User: The target is a VTC domain-containing protein from Streptomyces.

Target sequence: MIPAVRAIARAAMAARPITLSELQARAELMARIDHSYLVPVEIFADFAARLTDPHRPGGPFQALCINGRRWFGYHSVYYDTPDLRTFHDHRQGRRYRYKIRERLYEDSGERQFEIKLKGRRGETLKRRQPLLPGEATLGRGPRGFLASVLRGTYGIAAPVDLVPSLVTDYRRATFVADGQRITCDAGLICRDAGTGRSVRADGGLVLVETKTAVSGHLTEADRLLHTYGLRAAEFTKYCGAMAALRPGLTASQWQRAVRAAFPRTAA

Starting nanobody: EVQLVESGGGLVQPGRSLTLSCAASGFILRFFTAGWYRQAPGKQRELVAAISGDRTTYADSVKGRFTISRDNAKNSIYLQMNSLRPEDTALYYCAAESLVNPSVQYWGQGTQVTVSS

Predicted structure:
Amino acid sequence: MIPAVRAIARAAMAARPITLSELQARAELMARIDHSYLVPVEIFADFAARLTDPHRPGGPFQALCINGRRWFGYHSVYYDTPDLRTFHDHRQGRRYRYKIRERLYEDSGERQFEIKLKGRRGETLKRRQPLLPGEATLGRGPRGFLASVLRGTYGIAAPVDLVPSLVTDYRRATFVADGQRITCDAGLICRDAGTGRSVRADGGLVLVETKTAVSGHLTEADRLLHTYGLRAAEFTKYCGAMAALRPGLTASQWQRAVRAAFPRTAA
Amino acid sequence: EVQLVESGGGLVQPGRSLTLSCAASGFILRFFTAGWYRQAPGKQRELVAAISGDRTTYADSVKGRFTISRDNAKNSIYLQMNSLRPEDTALYYCAAESLVNPSVQYWGQGTQVTVSS
């Protein structure tokens, strides 16, 4: 078992559980501020133990538990234009930028068509709909949904020439407390859908993302991560993986995070 | 609020001993490389001793005379300085560098050590 996968599994099993319906009733975040961290497993173990401690002021972070499982396999396919317009919008820091993906829960077979967008205040907006049985990912229904979301959010037309650009596979554990959600991803494998090249994230790193509705403030989880000498990284799965898979696409603001996440050693 | 606070400096005769202490607050010292640096007047700052995990490093000029240690419960490091010499006279700084992000570095204000008869 990859060390980071073992680390998130151990942390999730040690935490008090929360069901999906309890999480939805308590902590639905329609718009959120996200910070991403590349966390070594030794630091992650201490971090998770502190947040999930039953004696934490305000009560412990609880681990999402669905049908007895506390971490879940995710398979995602990202879609972009052949010239990578959505990637380049992010690299250029454009105000109106988005990502398009299908996500499959490997354990249940459920498929979701998702769009992640940046809002005007820097928040992350997530819009999704289930893919119906037999429905093509870029069929008429999903393309109509994409067009509606992009028109409603940005006043722009959807691109029509979308192709698969990146495939990702990883394990996730989710921890929640009072308006805070953290996602902990391990064992990330990325494949360039166009070239077929693959990279693996460092097996000793957990990709931690803190998520909150409160703009402009560090959460308790953010502040704790900072005490280990960690800082939020310019890293997202789509942009970081594409930069690692096609080195000419990287940017100076991403170089440190990409090198840390995808070391040059053989996968 | 991040701080490194040194103590234990002073005036001491050659051949005697001093212990420097450095207390950290606002961060977890054991996840950093922590150490002591010194700067004598007119000279560049130099590493004296460092500790990272269970590994220690010493400048050649202090090997066998100085010992660095860490107390994780007190979030502190120490420098035991034995057989002090006039050339050890310097301003001694405590510093910590993140193992995961080298741009995250913290420095103390320094404590003066003067070795003279």

Advisor: All structures and outcomes here are computed predictions, and none has been tested by experiment.

User: With each chain numbered sequentially, where does the binder's N101→Y variant land relative to the starting design?

Advisor: Above it in the predictions, so it becomes the parent sequence. In CDR3, N101 only grazes the target's G229, R231 and R256. Y101 rests against target L230 and R256 and hydrogen-bonds to the backbone of R231. The longer side chain probably helps by offering both a ring for packing and a hydroxyl that reaches the backbone.

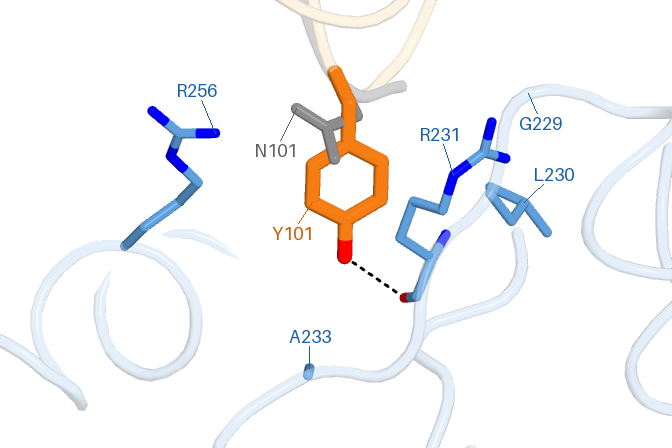
N101→Y, with the old side chain gray, the new one orange, and target residues including L230, R231 and R256 blue. Each close-up shows one of several predicted models, with close polar atoms joined by dashes; some don't hold up in repeat predictions, and the text doesn't count them.

User: Can I order I28→L without worrying about losing binding?

Advisor: No, predicted binding drops, so I28 stays. Either residue at this CDR1 position makes a backbone-to-backbone hydrogen bond with target T227 and lies against Y228. The contacts don't explain the difference.

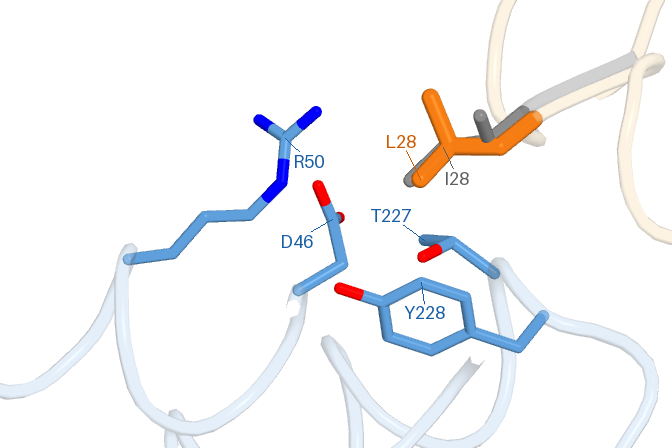
I28→L beside target D46, R50, T227 and Y228.

User: After Y101→F, does the binder attach better than before?

Advisor: No, it is predicted to attach less well, and Y101 is kept. Phenylalanine packs against target L230, R231 and R256, but without a hydroxyl it loses the hydrogen bond to the R231 backbone. That suggests the bond is part of tyrosine's advantage.

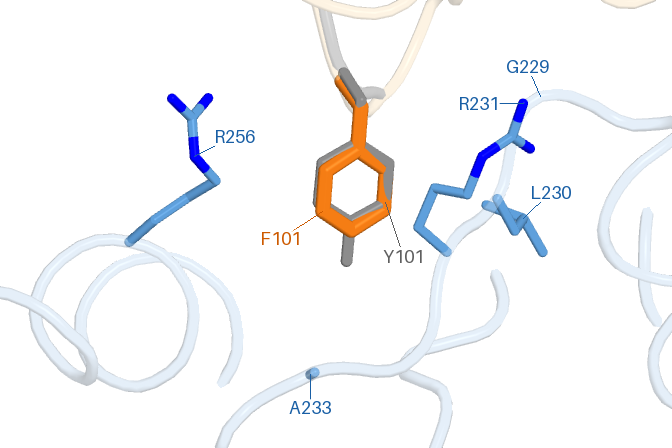
Y101→F with target L230, R231 and R256.

User: Would F32→L strengthen the binder's grip?

Advisor: No, it weakens the modelled grip. In CDR1, F32 covers target Y228 and G229, which leucine hardly reaches. The binder's CDR3 gains some contacts, but its packing against target G229 and L230 is lost. Glycine leaves its backbone exposed, and a flat ring may suit that surface better. F32 stays.

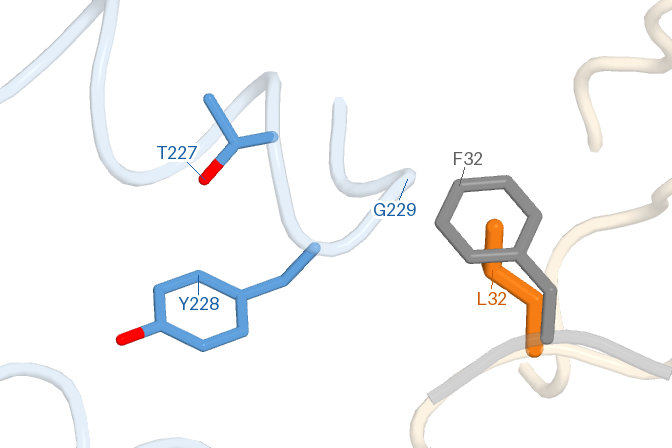
F32→L near target T227, Y228 and G229.

User: Where does F32→T land relative to the parent sequence?

Advisor: Far below it in the predictions, so it is dropped. The variant cannot be placed reliably on the target, leaving its contacts unknown. Small, polar threonine probably cannot replace the ring against target Y228 and G229.

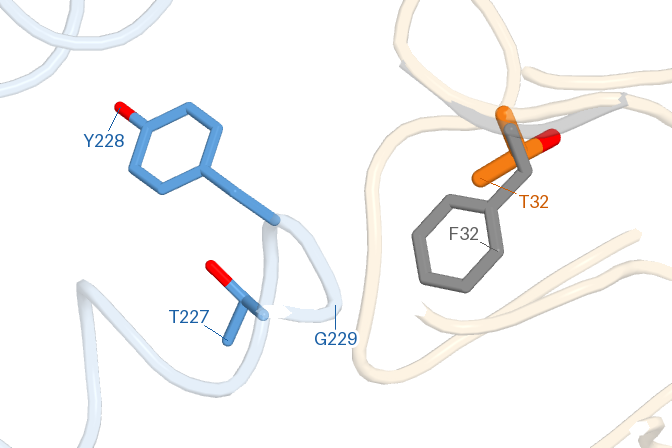
F32→T laid onto the parent's pose, with target T227, Y228 and G229.

User: Can I order R30→S, Y101→N and V104→T together without losing binding?

Advisor: No, binding is expected to drop sharply, and none is kept. In the parent sequence, R30 in CDR1 forms a salt bridge with target D46, Y101 engages target L230, R231 and R256, and V104 in CDR3 leans on target R231. No dependable pose emerges for the variant. Several supports may be lost at once, and this round cannot apportion the blame.

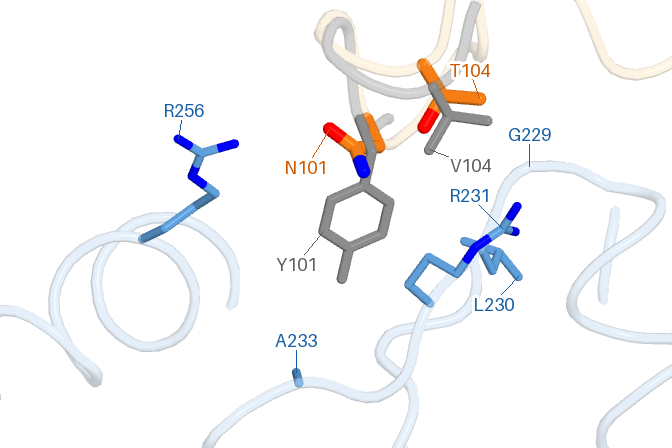
Y101→N and V104→T with target L230, R231 and R256.

User: Does the binder attach better after F32→A?

Advisor: No, it is predicted to attach far less well, with no clear placement. Alanine leaves only a methyl group where the ring meets target Y228 and G229. Leucine, threonine and alanine all fall short, the smaller two by more, which suggests that this site needs bulk. F32 remains.

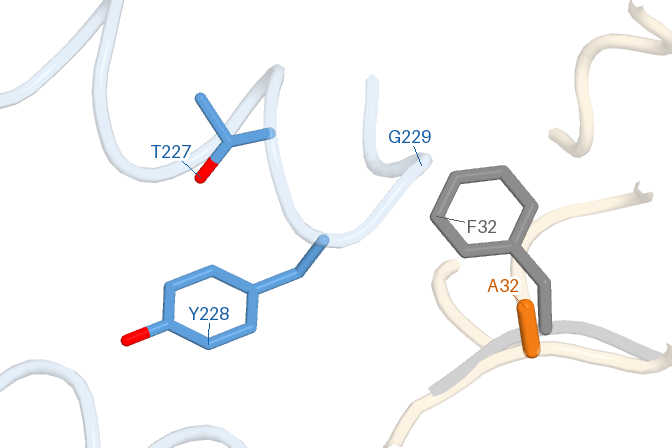
F32→A overlaid on the parent's pose, beside target T227, Y228 and G229.

User: Would Y101→F, S103→K and Y106→F together strengthen the grip?

Advisor: No, these CDR3 swaps weaken the predicted grip, so the parent sequence stands. Both tyrosines lose their hydrogen bonds to target R231. F101 packs against target L230 and R231, while F106 only brushes the latter. S103 has a glancing contact with target R256, and K103 finds no lasting partner. The missing hydroxyls are plausible causes, though only Y101→F has been seen to hurt alone.

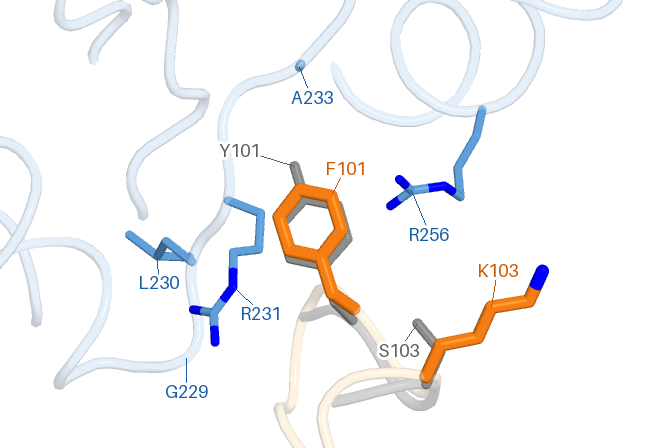
Y101→F and S103→K near target L230, R231 and R256.

User: Where does S103→P land against the parent sequence?

Advisor: Far below it, as computed, so S103 stays. Serine scarcely meets target R256, yet the proline variant has no trustworthy pose. Proline restricts the backbone and removes its amide hydrogen, so it may distort the CDR3 loop that positions the neighbouring contact residues.

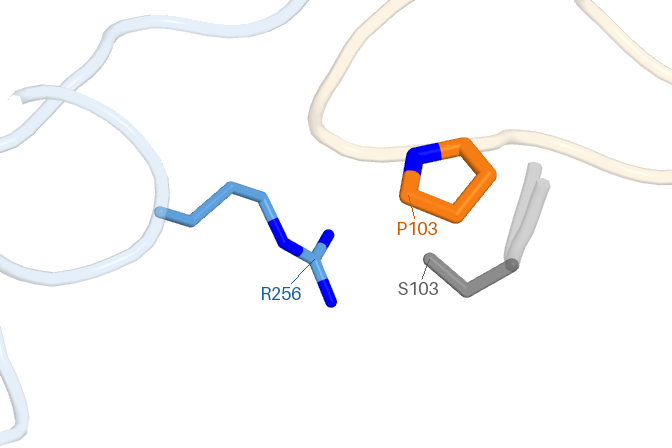
S103→P laid onto the parent's pose, with target R256.

User: Can I order L99→R without worrying about binding?

Advisor: Yes, predicted binding improves, and R99 joins Y101 in the parent sequence. In CDR3, L99 has no consistent target contact, whereas arginine just reaches target E42. A positive charge near that acidic side chain may help, but no salt bridge is modelled, and so light a contact explains little.

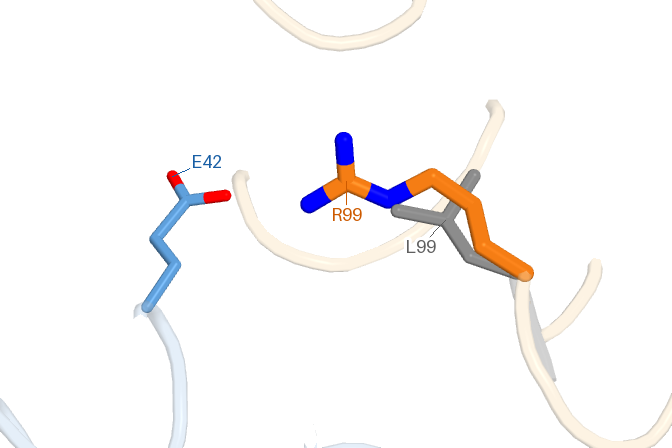
L99→R beside target E42.

User: After R99→L, V104→T and Q105→G, does the binder attach better?

Advisor: No, it is predicted to attach much less well, and these CDR3 swaps are discarded. In the parent sequence, R99 grazes target E42, V104 packs against target R231, and Q105 has no stable target contact. The variant's placement is uncertain. Since the earlier parent docks with L99, suspicion falls on polar threonine at 104 or flexible glycine at 105, though neither is isolated.

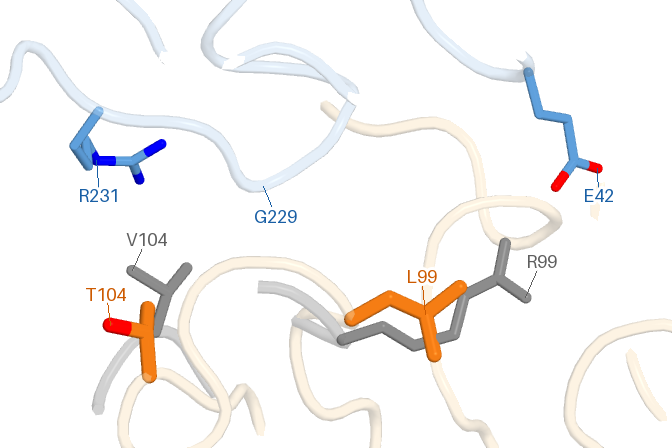
V104→T and R99→L overlaid on the parent's pose, with target E42, G229 and R231.

User: Would R30→K, T57→N and Y101→N strengthen the grip?

Advisor: No, the computed grip weakens, and none carries forward. K30 keeps the positive charge but loses the salt bridge to target D46. N101 gives up tyrosine's packing and hydrogen bond, merely skimming target G229, R231 and R256. Position 57, in CDR2, has no persistent target contact either way. Undoing the first round's gain probably contributes, and the lost salt bridge may too.

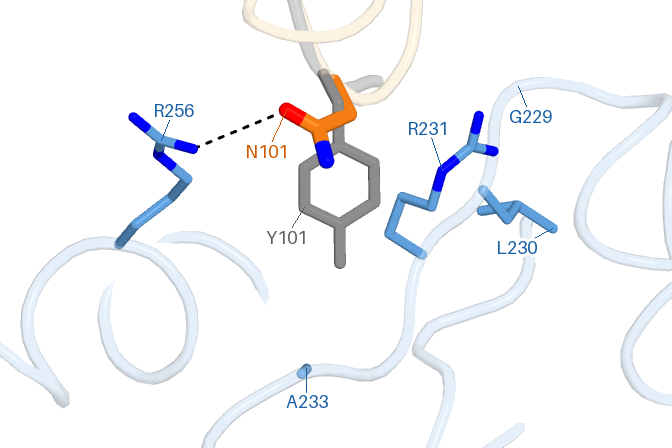
Y101→N with target G229, L230, R231 and R256.

User: Where does F27→S land relative to the parent sequence?

Advisor: Far below it in the predictions, so F27 is retained. This CDR1 ring sits against target T227, and with serine no convincing pose is found. The ring may anchor this edge of the interface, support the loop's shape, or both.

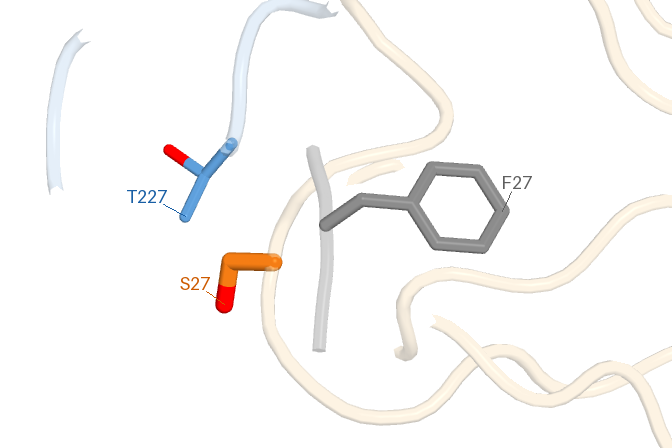
F27→S laid onto the parent's pose, beside target T227.

User: Can I order R55→S, E97→Q and V104→I without losing binding?

Advisor: Yes, binding is expected to improve, and all three enter the parent sequence. Neither position 55 in CDR2 nor 97 in CDR3 holds a target contact before or after. I104 packs against target R231, as valine does. Its extra carbon may cover more of that arginine's aliphatic stem, but the contacts don't reveal which swap is responsible.

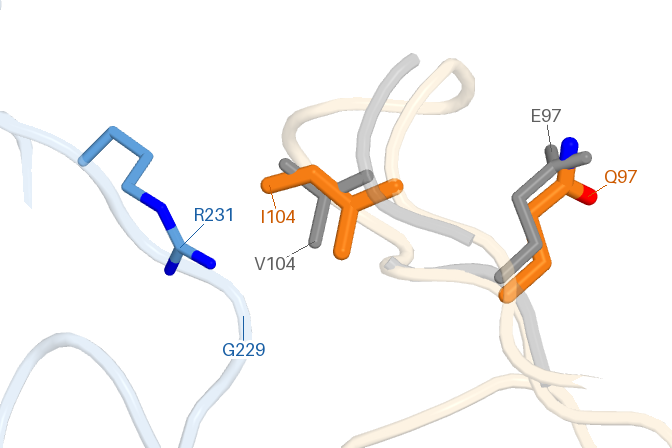
V104→I and E97→Q near target G229 and R231.

User: On this new parent sequence, does the binder attach better after F27→S?

Advisor: No, it is again predicted to attach far less well. This time there is a pose, but it shifts. In place of the ring's packing, S27 hydrogen-bonds to the backbone of target T227 and Y228. Meanwhile, binder I28 loses its bond to T227 and its packing against Y228, and binder V100 leaves target P40. The new hydrogen bonds apparently don't repay those losses, so F27 stays.

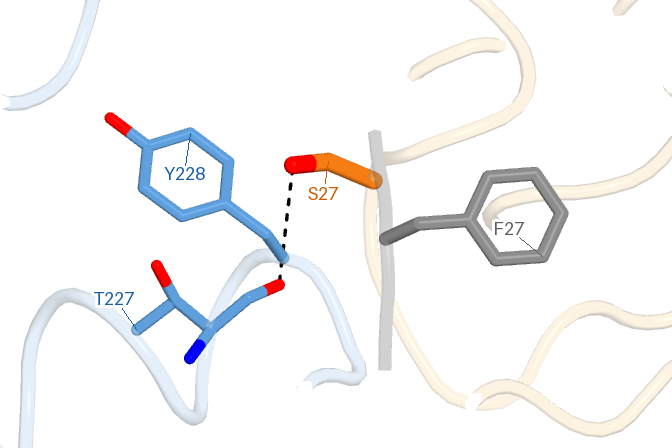
F27→S with the old binder laid onto the new pose, beside target T227 and Y228.

User: Would V100→F, Y101→F and I104→S strengthen the grip?

Advisor: No, they greatly weaken the modelled grip and are dropped. In CDR3, V100 touches target P40 and L230, while the larger F100 meets P40 and I43 instead. F101 keeps target L230 but loses R256 and the bond to the R231 backbone. S104 gives up isoleucine's packing against target R231. The loop's hold around that arginine seems to loosen, though no single swap can be blamed.

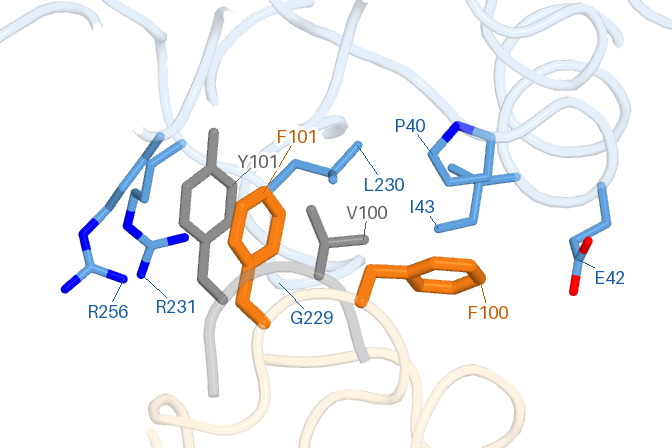
Y101→F and V100→F with target P40, I43, L230, R231 and R256.

User: Which design is best overall?

Advisor: The one carrying R55→S, E97→Q, L99→R, N101→Y and V104→I. It is predicted to bind far better than the start, with a confidently modelled interface.

Final sequence: EVQLVESGGGLVQPGRSLTLSCAASGFILRFFTAGWYRQAPGKQRELVAAISGDSTTYADSVKGRFTISRDNAKNSIYLQMNSLRPEDTALYYCAAQSRVYPSIQYWGQGTQVTVSS

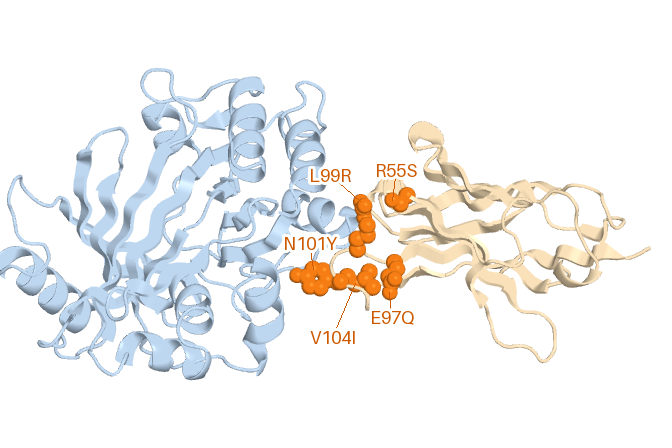
The whole final complex, with the target pale blue, the binder pale orange and side chains that differ from the start as orange spheres.

User: What does this target want from a binder?

Advisor: The predictions favor CDR1 and CDR3 packing along the target's T227 to R231 stretch and hydrogen-bonding to its backbone. In CDR1, they prefer aromatic rings at 27 and 32, and isoleucine over leucine at 28. Binder R30 pairs with target D46, and binder F31 lies against target E42, I43, D46 and Y228, though neither is tested alone.

In CDR3, they favor tyrosine at 101, apparently for both ring and hydroxyl, and arginine over leucine at 99, near target E42. Compact V100, a branched hydrophobic residue at 104 and the hydroxyl of Y106 look useful, but that evidence comes from combined swaps. Binder S98, never varied, bonds to the backbone of target G229.

The predictions argue against shrinking F27 or F32, removing the hydroxyl at 101 and placing proline at 103, and more tentatively against small polar residues at 104.